Q: Here are the starting sequences.

The target, an alpha/beta hydrolase from Cyanophyceae: MPNPLIICPGFHEPAWTGKWLGGMAIEASQVRCLPRLEPVYSPGAVLEFCQAHCDPTQPLVMVAYSAGVVGGLGAAERWQALGGIVGGVVVIDAWGVPLWGNFPLVTVSHDWITDVCSQAWGNQNHFFAQPAVTHAQLWQSPQGAWGLGTLNGETTRQTAKTFIQKNLEQFPVSGLHNISA

The binder, a 69-residue minibinder: MDYAVFIDDDEYVMYFAKEDPDDPGEYDIVAKLEMPGLDDEAKAKLIRKNAERFARAVERGEDFTPEDD

The predicted pose of the binder on its target:
């Protein structure tokens, strides 16, 4: 069975993450969200959560928002260092950490300045909202955040929701899925 | 990483954290900056400025105090 999508929310009320799931039209059974009581900026806490909910023989796929990027990227790197496969990470509006890894990584930003400063070195896939939305709106209303998404060298006007869905669909999944395709 | 910077999205607070030398890959918060009343562009500029200042302070082993201007 494929692993659930791991959600690393920011430092905010849990209701914001519920709005994101609704806006993305993602069934609650398909995800596991880092709970409110866990420190979102702790790679160790996020890694333990991934180990508790994921099969280590299957790819780990994550969406991380704001402060959750600190813990989420750190955990993904440690998962890989322990011999796991990281299928991909979607990074939404983060600062203060390098936004790169030896795995597929895409950035989603609430404005052009954040996209430029995201430090998504070596990443081919990125999105910024235009017109800009607020940092909170990007997370809570991805279906309403129109902008420019670059996917495999091609830039098109789309919503943040559409950009994220396309990238989640392209990330590697279990070998059984790849064979059946 | 020796340090990390992140935002409390409910309270508009920026946190500055250093890697715990006794627990590599974990972070202890050492400072904060409250940013109430700023528009998103001003917040982003203030975040970038202080993230750069913090990185320098960590590199130099210096005390760090965030600037709100």
């Amino acid at each position: 069975m494929p692993n659930p999508l791991i959600i690393c929310p920011g430092f905010h009320e849990p209701a914001w993450t519920g709005k994101w799931l609704g806006g993305m039209a993602i069934e609650a059974s398909q995800v596991r969200c880092l709970p409110r009581l866990e420190p979102v900026y702790s790679p160790g806490a996020v890694l333990e959560f991934c180990q508790a909910h994921c099969d280590p023989t299957q790819p780990l796929v994550m969406v991380a928002y704001s402060a959750g990027v600190v813990g989420g990227l750190g955990a993904a790197e440690r998962w890989q260092a322990l011999g796991g496969i990281v299928g991909g990470v979607v990074v939404i509006d983060a600062w203060g950490v390098p936004l790169w890894g030896n795995f597929p990584l895409v950035t989603v930003s609430h404005d052009w300045i954040t996209d430029v400063c995201s430090q998504a070195w070596g990443n081919q896939n990125h999105f910024f909202a235009q017109p800009a939305v607020t940092h909170a709106q990007l997370w809570q209303s991805p279906q309403g955040a129109w902008g420019l998404g670059t996917l495999n060298g091609e830039t098109t006007r789309q919503t943040a929701k559409t950009f994220i869905q396309k990238n989640l669909e392209q990330f590697p999944v279990s070998g059984l899925h790849n064979i059946s395709a | 990483m020796d340090y990390a910077v992140f935002i409390d999205d409910d309270e508009y607070v920026m946190y500055f954290a250093k890697e715990d030398p006794d627990d590599p890959g974990e972070y202890d918060i050492v400072a904060k900056l409250e940013m109430p009343g700023l528009d998103d562009e001003a917040k982003a500029k203030l975040i970038r400025k202080n993230a750069e200042r913090f990185a320098r302070a960590v590199e130099r082993g210096e005390d760090f105090t965030p600037e709100d201007d």

How do they sit together?

A: The binder's first strand lies across the target, with Phe6 among target Phe11, Tyr41, Ala67 and Val70. The following loop reaches target His12, Glu13 and Trp16. Binder Tyr27 and Ile29, on the third strand, meet target Pro43 and Tyr41 respectively, while Ile47, on the first helix, rests against target Trp95. Every structure here, and every gain, loss or tie, is a computed estimate rather than a measurement.

Q: What happens with D10F and I47W?

A: Predicted binding is weaker. Binder Asp10 originally touches target His12 and Glu13, and Ile47 meets target Trp95. With large aromatics at both positions, the binder cannot be placed reliably. Crowding is plausible, but neither change can be singled out.

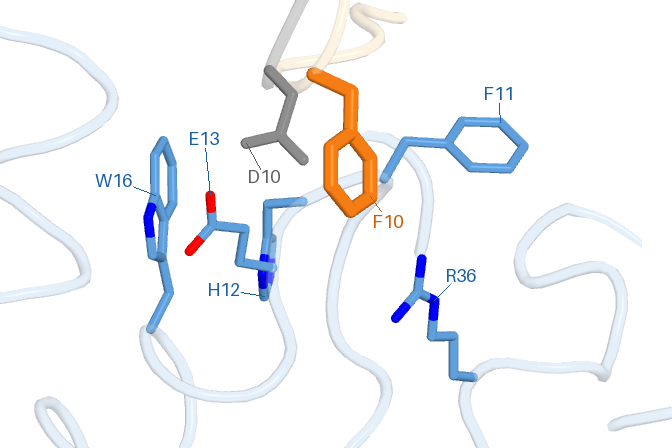
D10F near target His12, Glu13 and Trp16, with the old side chain gray, the new one orange and target residues blue. These views use one predicted model apiece and draw its polar contacts as dashes; some don't hold up in repeat predictions, and the text doesn't count them.

Q: And D10M with I47M?

A: This variant is predicted to bind better and becomes the parent sequence. Asp10 holds a negative charge near target Glu13, whereas the neutral Met10 lies along target His12, Glu13 and Trp16. Met47 keeps the contact with target Trp95. Relief of charge repulsion may help, though this pair alone cannot show which change matters.

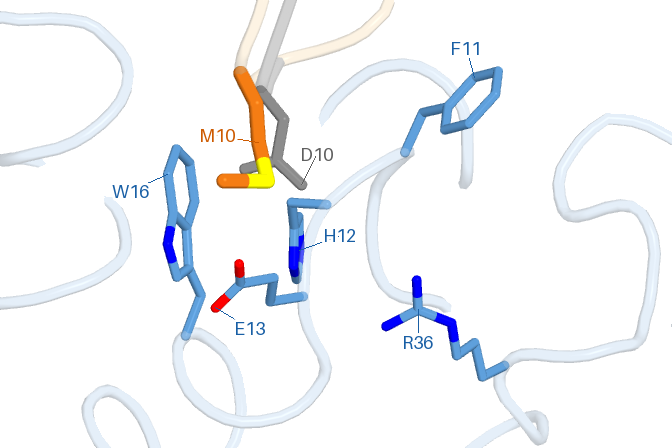
D10M beside target His12, Glu13 and Trp16.

Q: What about V5Y and Y12N?

A: Predicted affinity is higher, and both changes join the parent sequence. On the first strand, Val5 meets only target Gly96; Tyr5 keeps a hydrogen bond to that backbone and also covers target Val97 and Pro98. On the second strand, Asn12 gives up Tyr12's contact with target His135. The tyrosine's wider reach could explain the gain, but the changes are not tested separately.

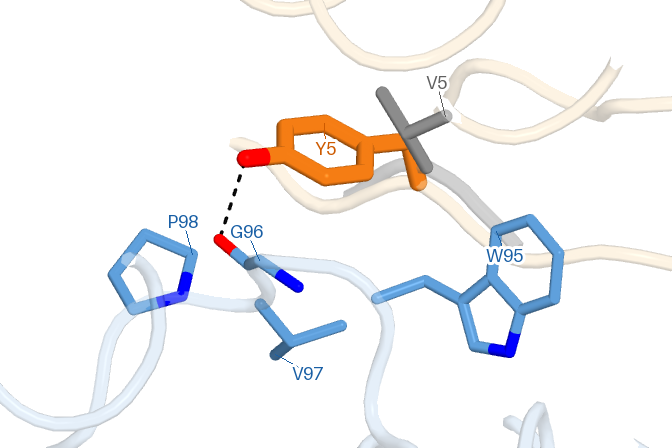
V5Y with target Trp95, Gly96, Val97 and Pro98.

Q: How does F6M fare?

A: It comes out behind in the prediction. Met6 touches the same target residues as Phe6: Phe11, Tyr41, Ala67 and Val70. A rigid, flat ring probably fills this partly aromatic pocket better than a flexible chain does.

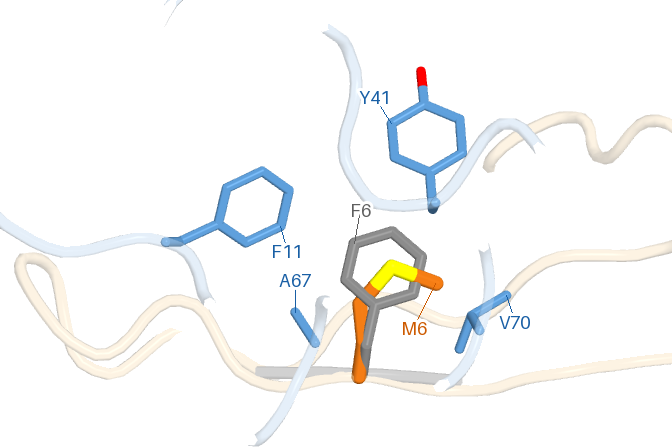
F6M among target Phe11, Tyr41, Ala67 and Val70.

Q: What does M47I do?

A: Predicted binding is stronger, so the original isoleucine returns to the parent sequence. Either side chain rests on target Trp95, but binder Tyr5 now also touches that residue and hydrogen-bonds to the backbone of target Trp95 and Val97. The compact isoleucine may let the strand settle better. This also suggests that Met10 supplied the earlier paired gain.

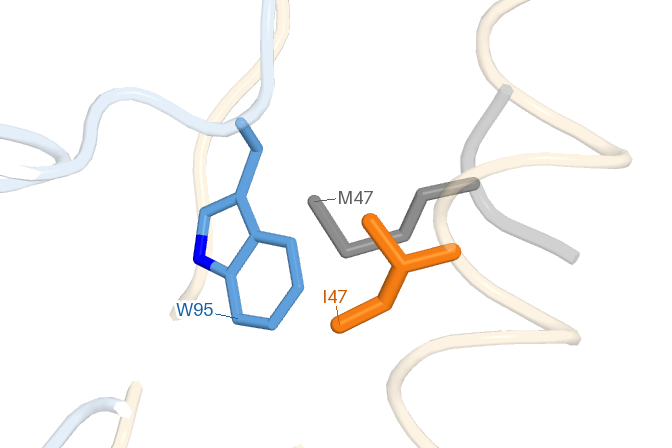
M47I against target Trp95.

Q: What about I7L with A44S?

A: The pair is predicted to bind worse. Leu7 keeps Ile7's contact with target Trp95, but on the helix, Ser44 only grazes the tryptophan that Ala44 sits against. Binder Arg48 also loses its salt bridge to target Asp111 and hydrogen bond to target Thr114. A polar serine may suit this surface poorly, or leucine may suit the strand less well.

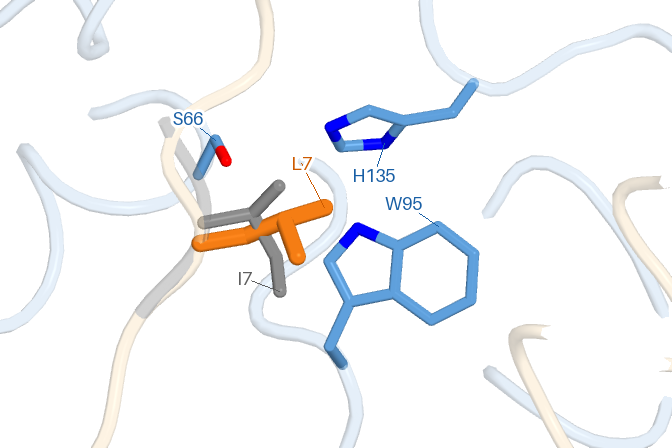
I7L near target Ser66, Trp95 and His135.

Q: And A4L with A44V?

A: Predicted affinity is much lower. Leu4 meets target Val70 just as Ala4 does, and Val44 adds target Ile113 to the Trp95 contact of Ala44. However, binder Tyr5 loses its hold on target Trp95 and its hydrogen bond to target Val97. Extra bulk at either alanine position may shift the strand.

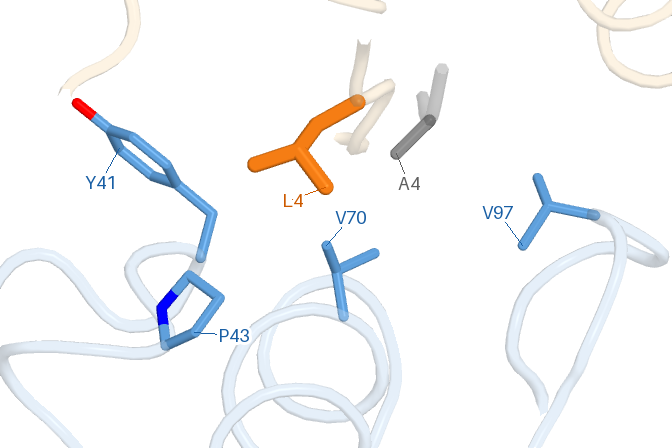
A4L near target Tyr41, Pro43, Val70 and Val97.

Q: What comes of M1L?

A: It is inferior by the score. At the binder's N-terminus, leucine touches target Pro98 and Trp100, as methionine does. Farther away, binder Arg48 loses its bonds to target Asp111 and Thr114. The local contacts offer no clear explanation.

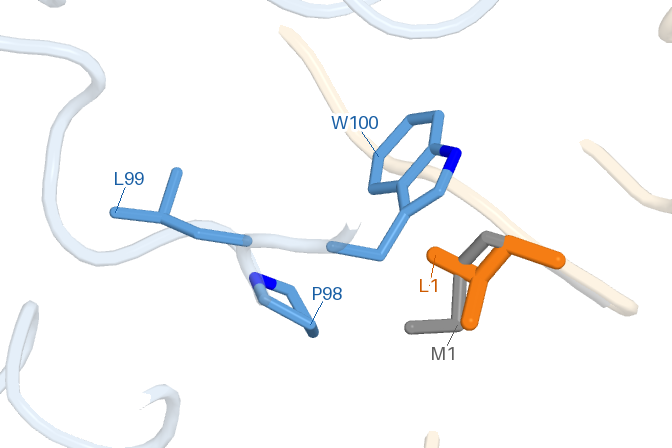
M1L beside target Pro98, Leu99 and Trp100.

Q: How about D9F and I47F?

A: Predicted binding is far weaker. Phe9 retains Asp9's backbone hydrogen bond with target Phe11 and its contact with target Trp16, but replaces the hydrogen bond to target His135 with simple contact. Phe47 still meets target Trp95, while binder Tyr5 loses its bonds to the backbone of target Trp95 and Val97. The missing polar partner, added bulk on the helix, or both could be responsible.

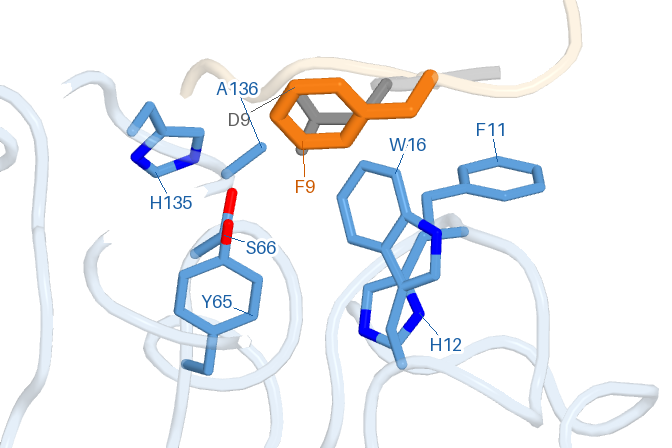
D9F near target Phe11, Trp16, Ser66 and His135.

Q: What happens with I7N and E26T?

A: This variant comes out far behind in the prediction. In the parent sequence, Ile7 lies against target Trp95, and the loop residue Glu26 hydrogen-bonds to target Ser42 and the Gly44 backbone while forming a salt bridge with target Arg78. The variant has no dependable modelled position. Asparagine removes a hydrophobic surface and threonine lacks glutamate's reach and charge, so either could be costly.

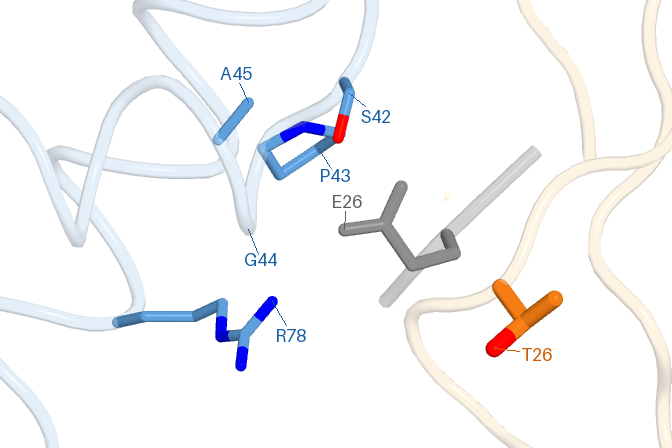
E26T laid onto the earlier design's pose, near target Ser42, Gly44 and Arg78.

Q: And F6Y with M10D?

A: Together they are predicted to bind much worse. Tyr6 keeps Phe6's contacts with target Phe11, Tyr41 and Ala67 but loses Val70. Asp10, replacing Met10, hydrogen-bonds to the backbone of target Phe11 and Glu13, yet brings a negative charge back beside that glutamate. Both this charge and a hydroxyl in a hydrophobic pocket are plausible penalties.

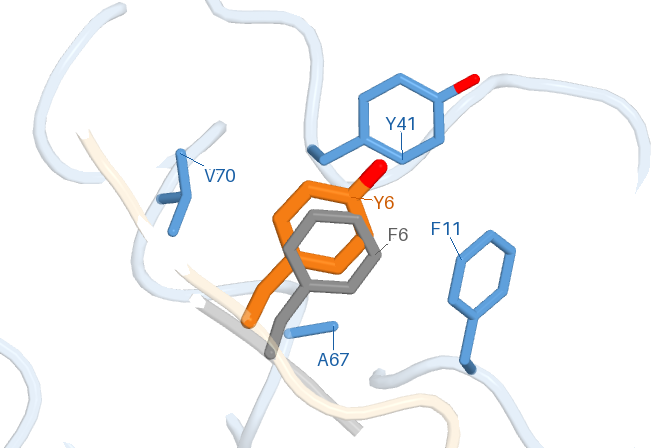
F6Y among target Phe11, Tyr41, Ala67 and Val70.

Q: What about Y5L and D8G?

A: Predicted affinity falls much lower. Tyr5 bonds along the target backbone from Trp95 to Val97, whereas Leu5 engages only Gly96. Gly8 scarcely reaches target Phe11, which Asp8 lies against, and binder Ala44 leaves target Trp95. Glycine may loosen the strand, but its effect cannot be separated from leucine's.

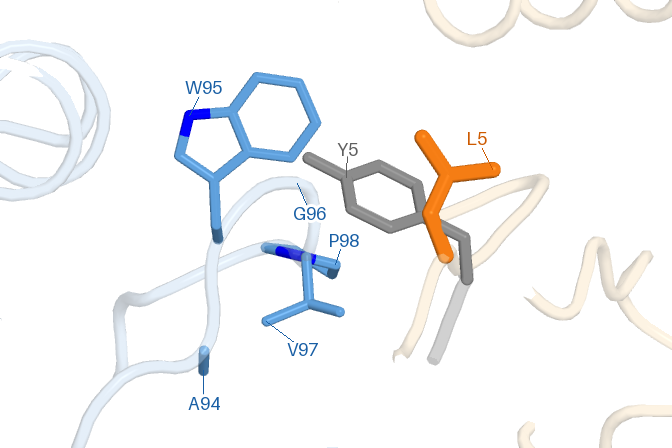
Y5L along the target stretch from Ala94 to Pro98.

Q: How does F6R do?

A: It is far inferior by the score. The variant yields no trustworthy arrangement, so its contacts are unknown. Arginine would put a positive charge where Phe6 nestles among target Phe11, Tyr41, Ala67 and Val70, and this largely hydrophobic pocket probably cannot accommodate it.

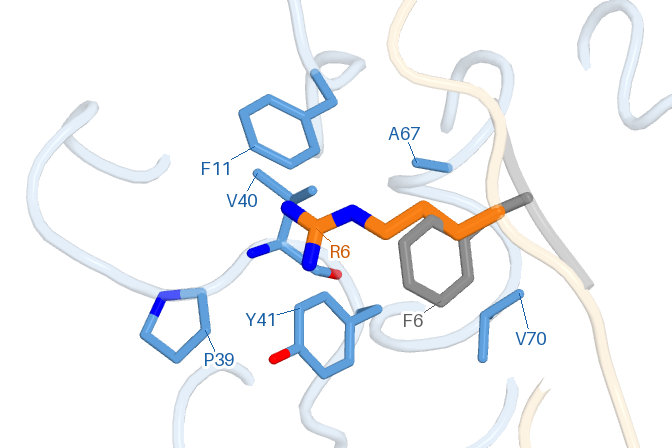
F6R laid onto the earlier design's pose, near target Phe11, Tyr41, Ala67 and Val70.

Q: And Y5S with I7F?

A: Predicted binding is about the same, and the parent sequence stays. Ser5 keeps only Tyr5's hydrogen bond to target Gly96, while Phe7 takes Ile7's place against target Trp95. Binder Asp40 and Lys43 gain contact with that tryptophan, although Arg48 loses its bonds to target Asp111 and Thr114. The new contacts may offset the losses, so Tyr5 appears replaceable in this combination.

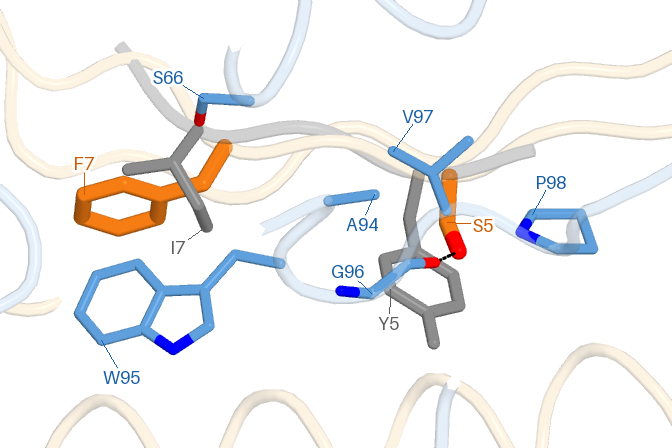
Y5S and I7F near target Ser66, Trp95, Gly96 and Val97.

Q: What does Y27Q do?

A: It is predicted to bind far worse. Gln27 still reaches target Pro43 and Val70, but a narrow, polar side chain probably covers these nonpolar residues less well than tyrosine's ring. Binder Met1 also loses target Trp100, and a new salt bridge from binder Asp23 to target Arg78 does not make up the difference.

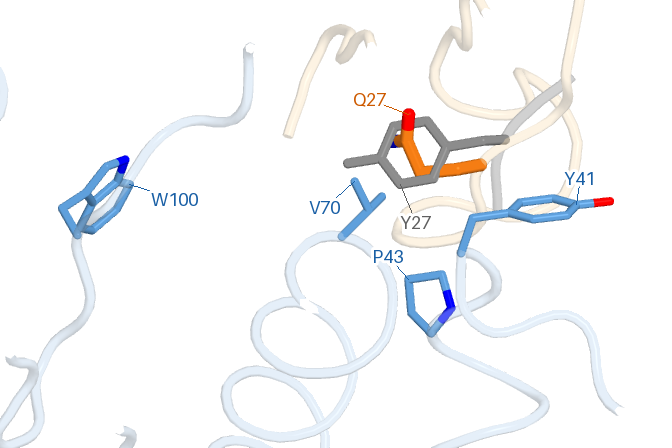
Y27Q near target Tyr41, Pro43, Val70 and Trp100.

Q: What about D40E?

A: Predicted affinity is essentially unchanged, so the change is not kept. On the first helix, both aspartate and glutamate touch target Thr134. With the charge preserved, the extra length seems to matter little.

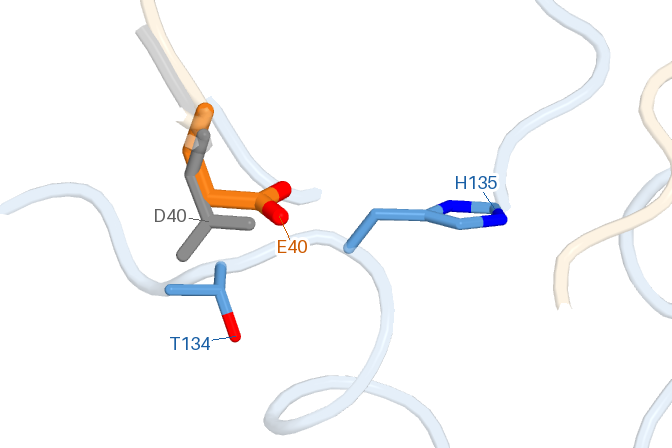
D40E beside target Thr134 and His135.

Q: Which design is best overall?

A: The parent sequence carrying V5Y, D10M and Y12N, with Ile47 restored. It is predicted to bind far better than the start, and its interface is modelled with confidence.

Its sequence: MDYAYFIDDMENVMYFAKEDPDDPGEYDIVAKLEMPGLDDEAKAKLIRKNAERFARAVERGEDFTPEDD

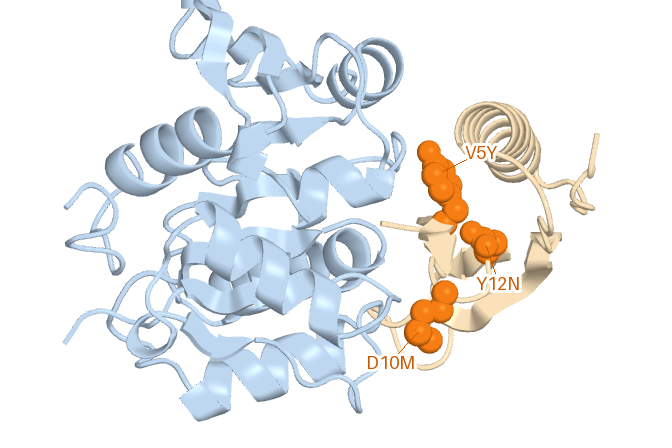
The whole final complex, with the target pale blue, the binder pale orange and side chains that differ from the start as orange spheres.

Q: What does this target want from a binder?

A: The predictions favor aromatic cover for the hydrophobic patch around target Val70. The clearest preferences, from single changes, are binder Phe6 over methionine or arginine, and Tyr27 over glutamine. Around target Trp95, they favor hydrophobic side chains at binder positions 7 and 47, with isoleucine ahead of methionine at 47. Tyr5 suits the neighboring target backbone, though serine paired with Phe7 does about as well. Methionine is preferred to leucine at position 1, while position 40 accepts either acidic residue.

Paired changes give less certain guidance. They favor a neutral, flexible Met10 beside target Glu13, small alanines at 4 and 44, and keeping binder Asp8 against target Phe11, Asp9 by target His135 and Glu26 by target Arg78. The predictions argue against charge or added polarity in the Phe6 pocket, an acid at position 10, and large aromatics at 47. Keeping the same neighbors is not enough, since several variants do so and are still predicted to bind worse.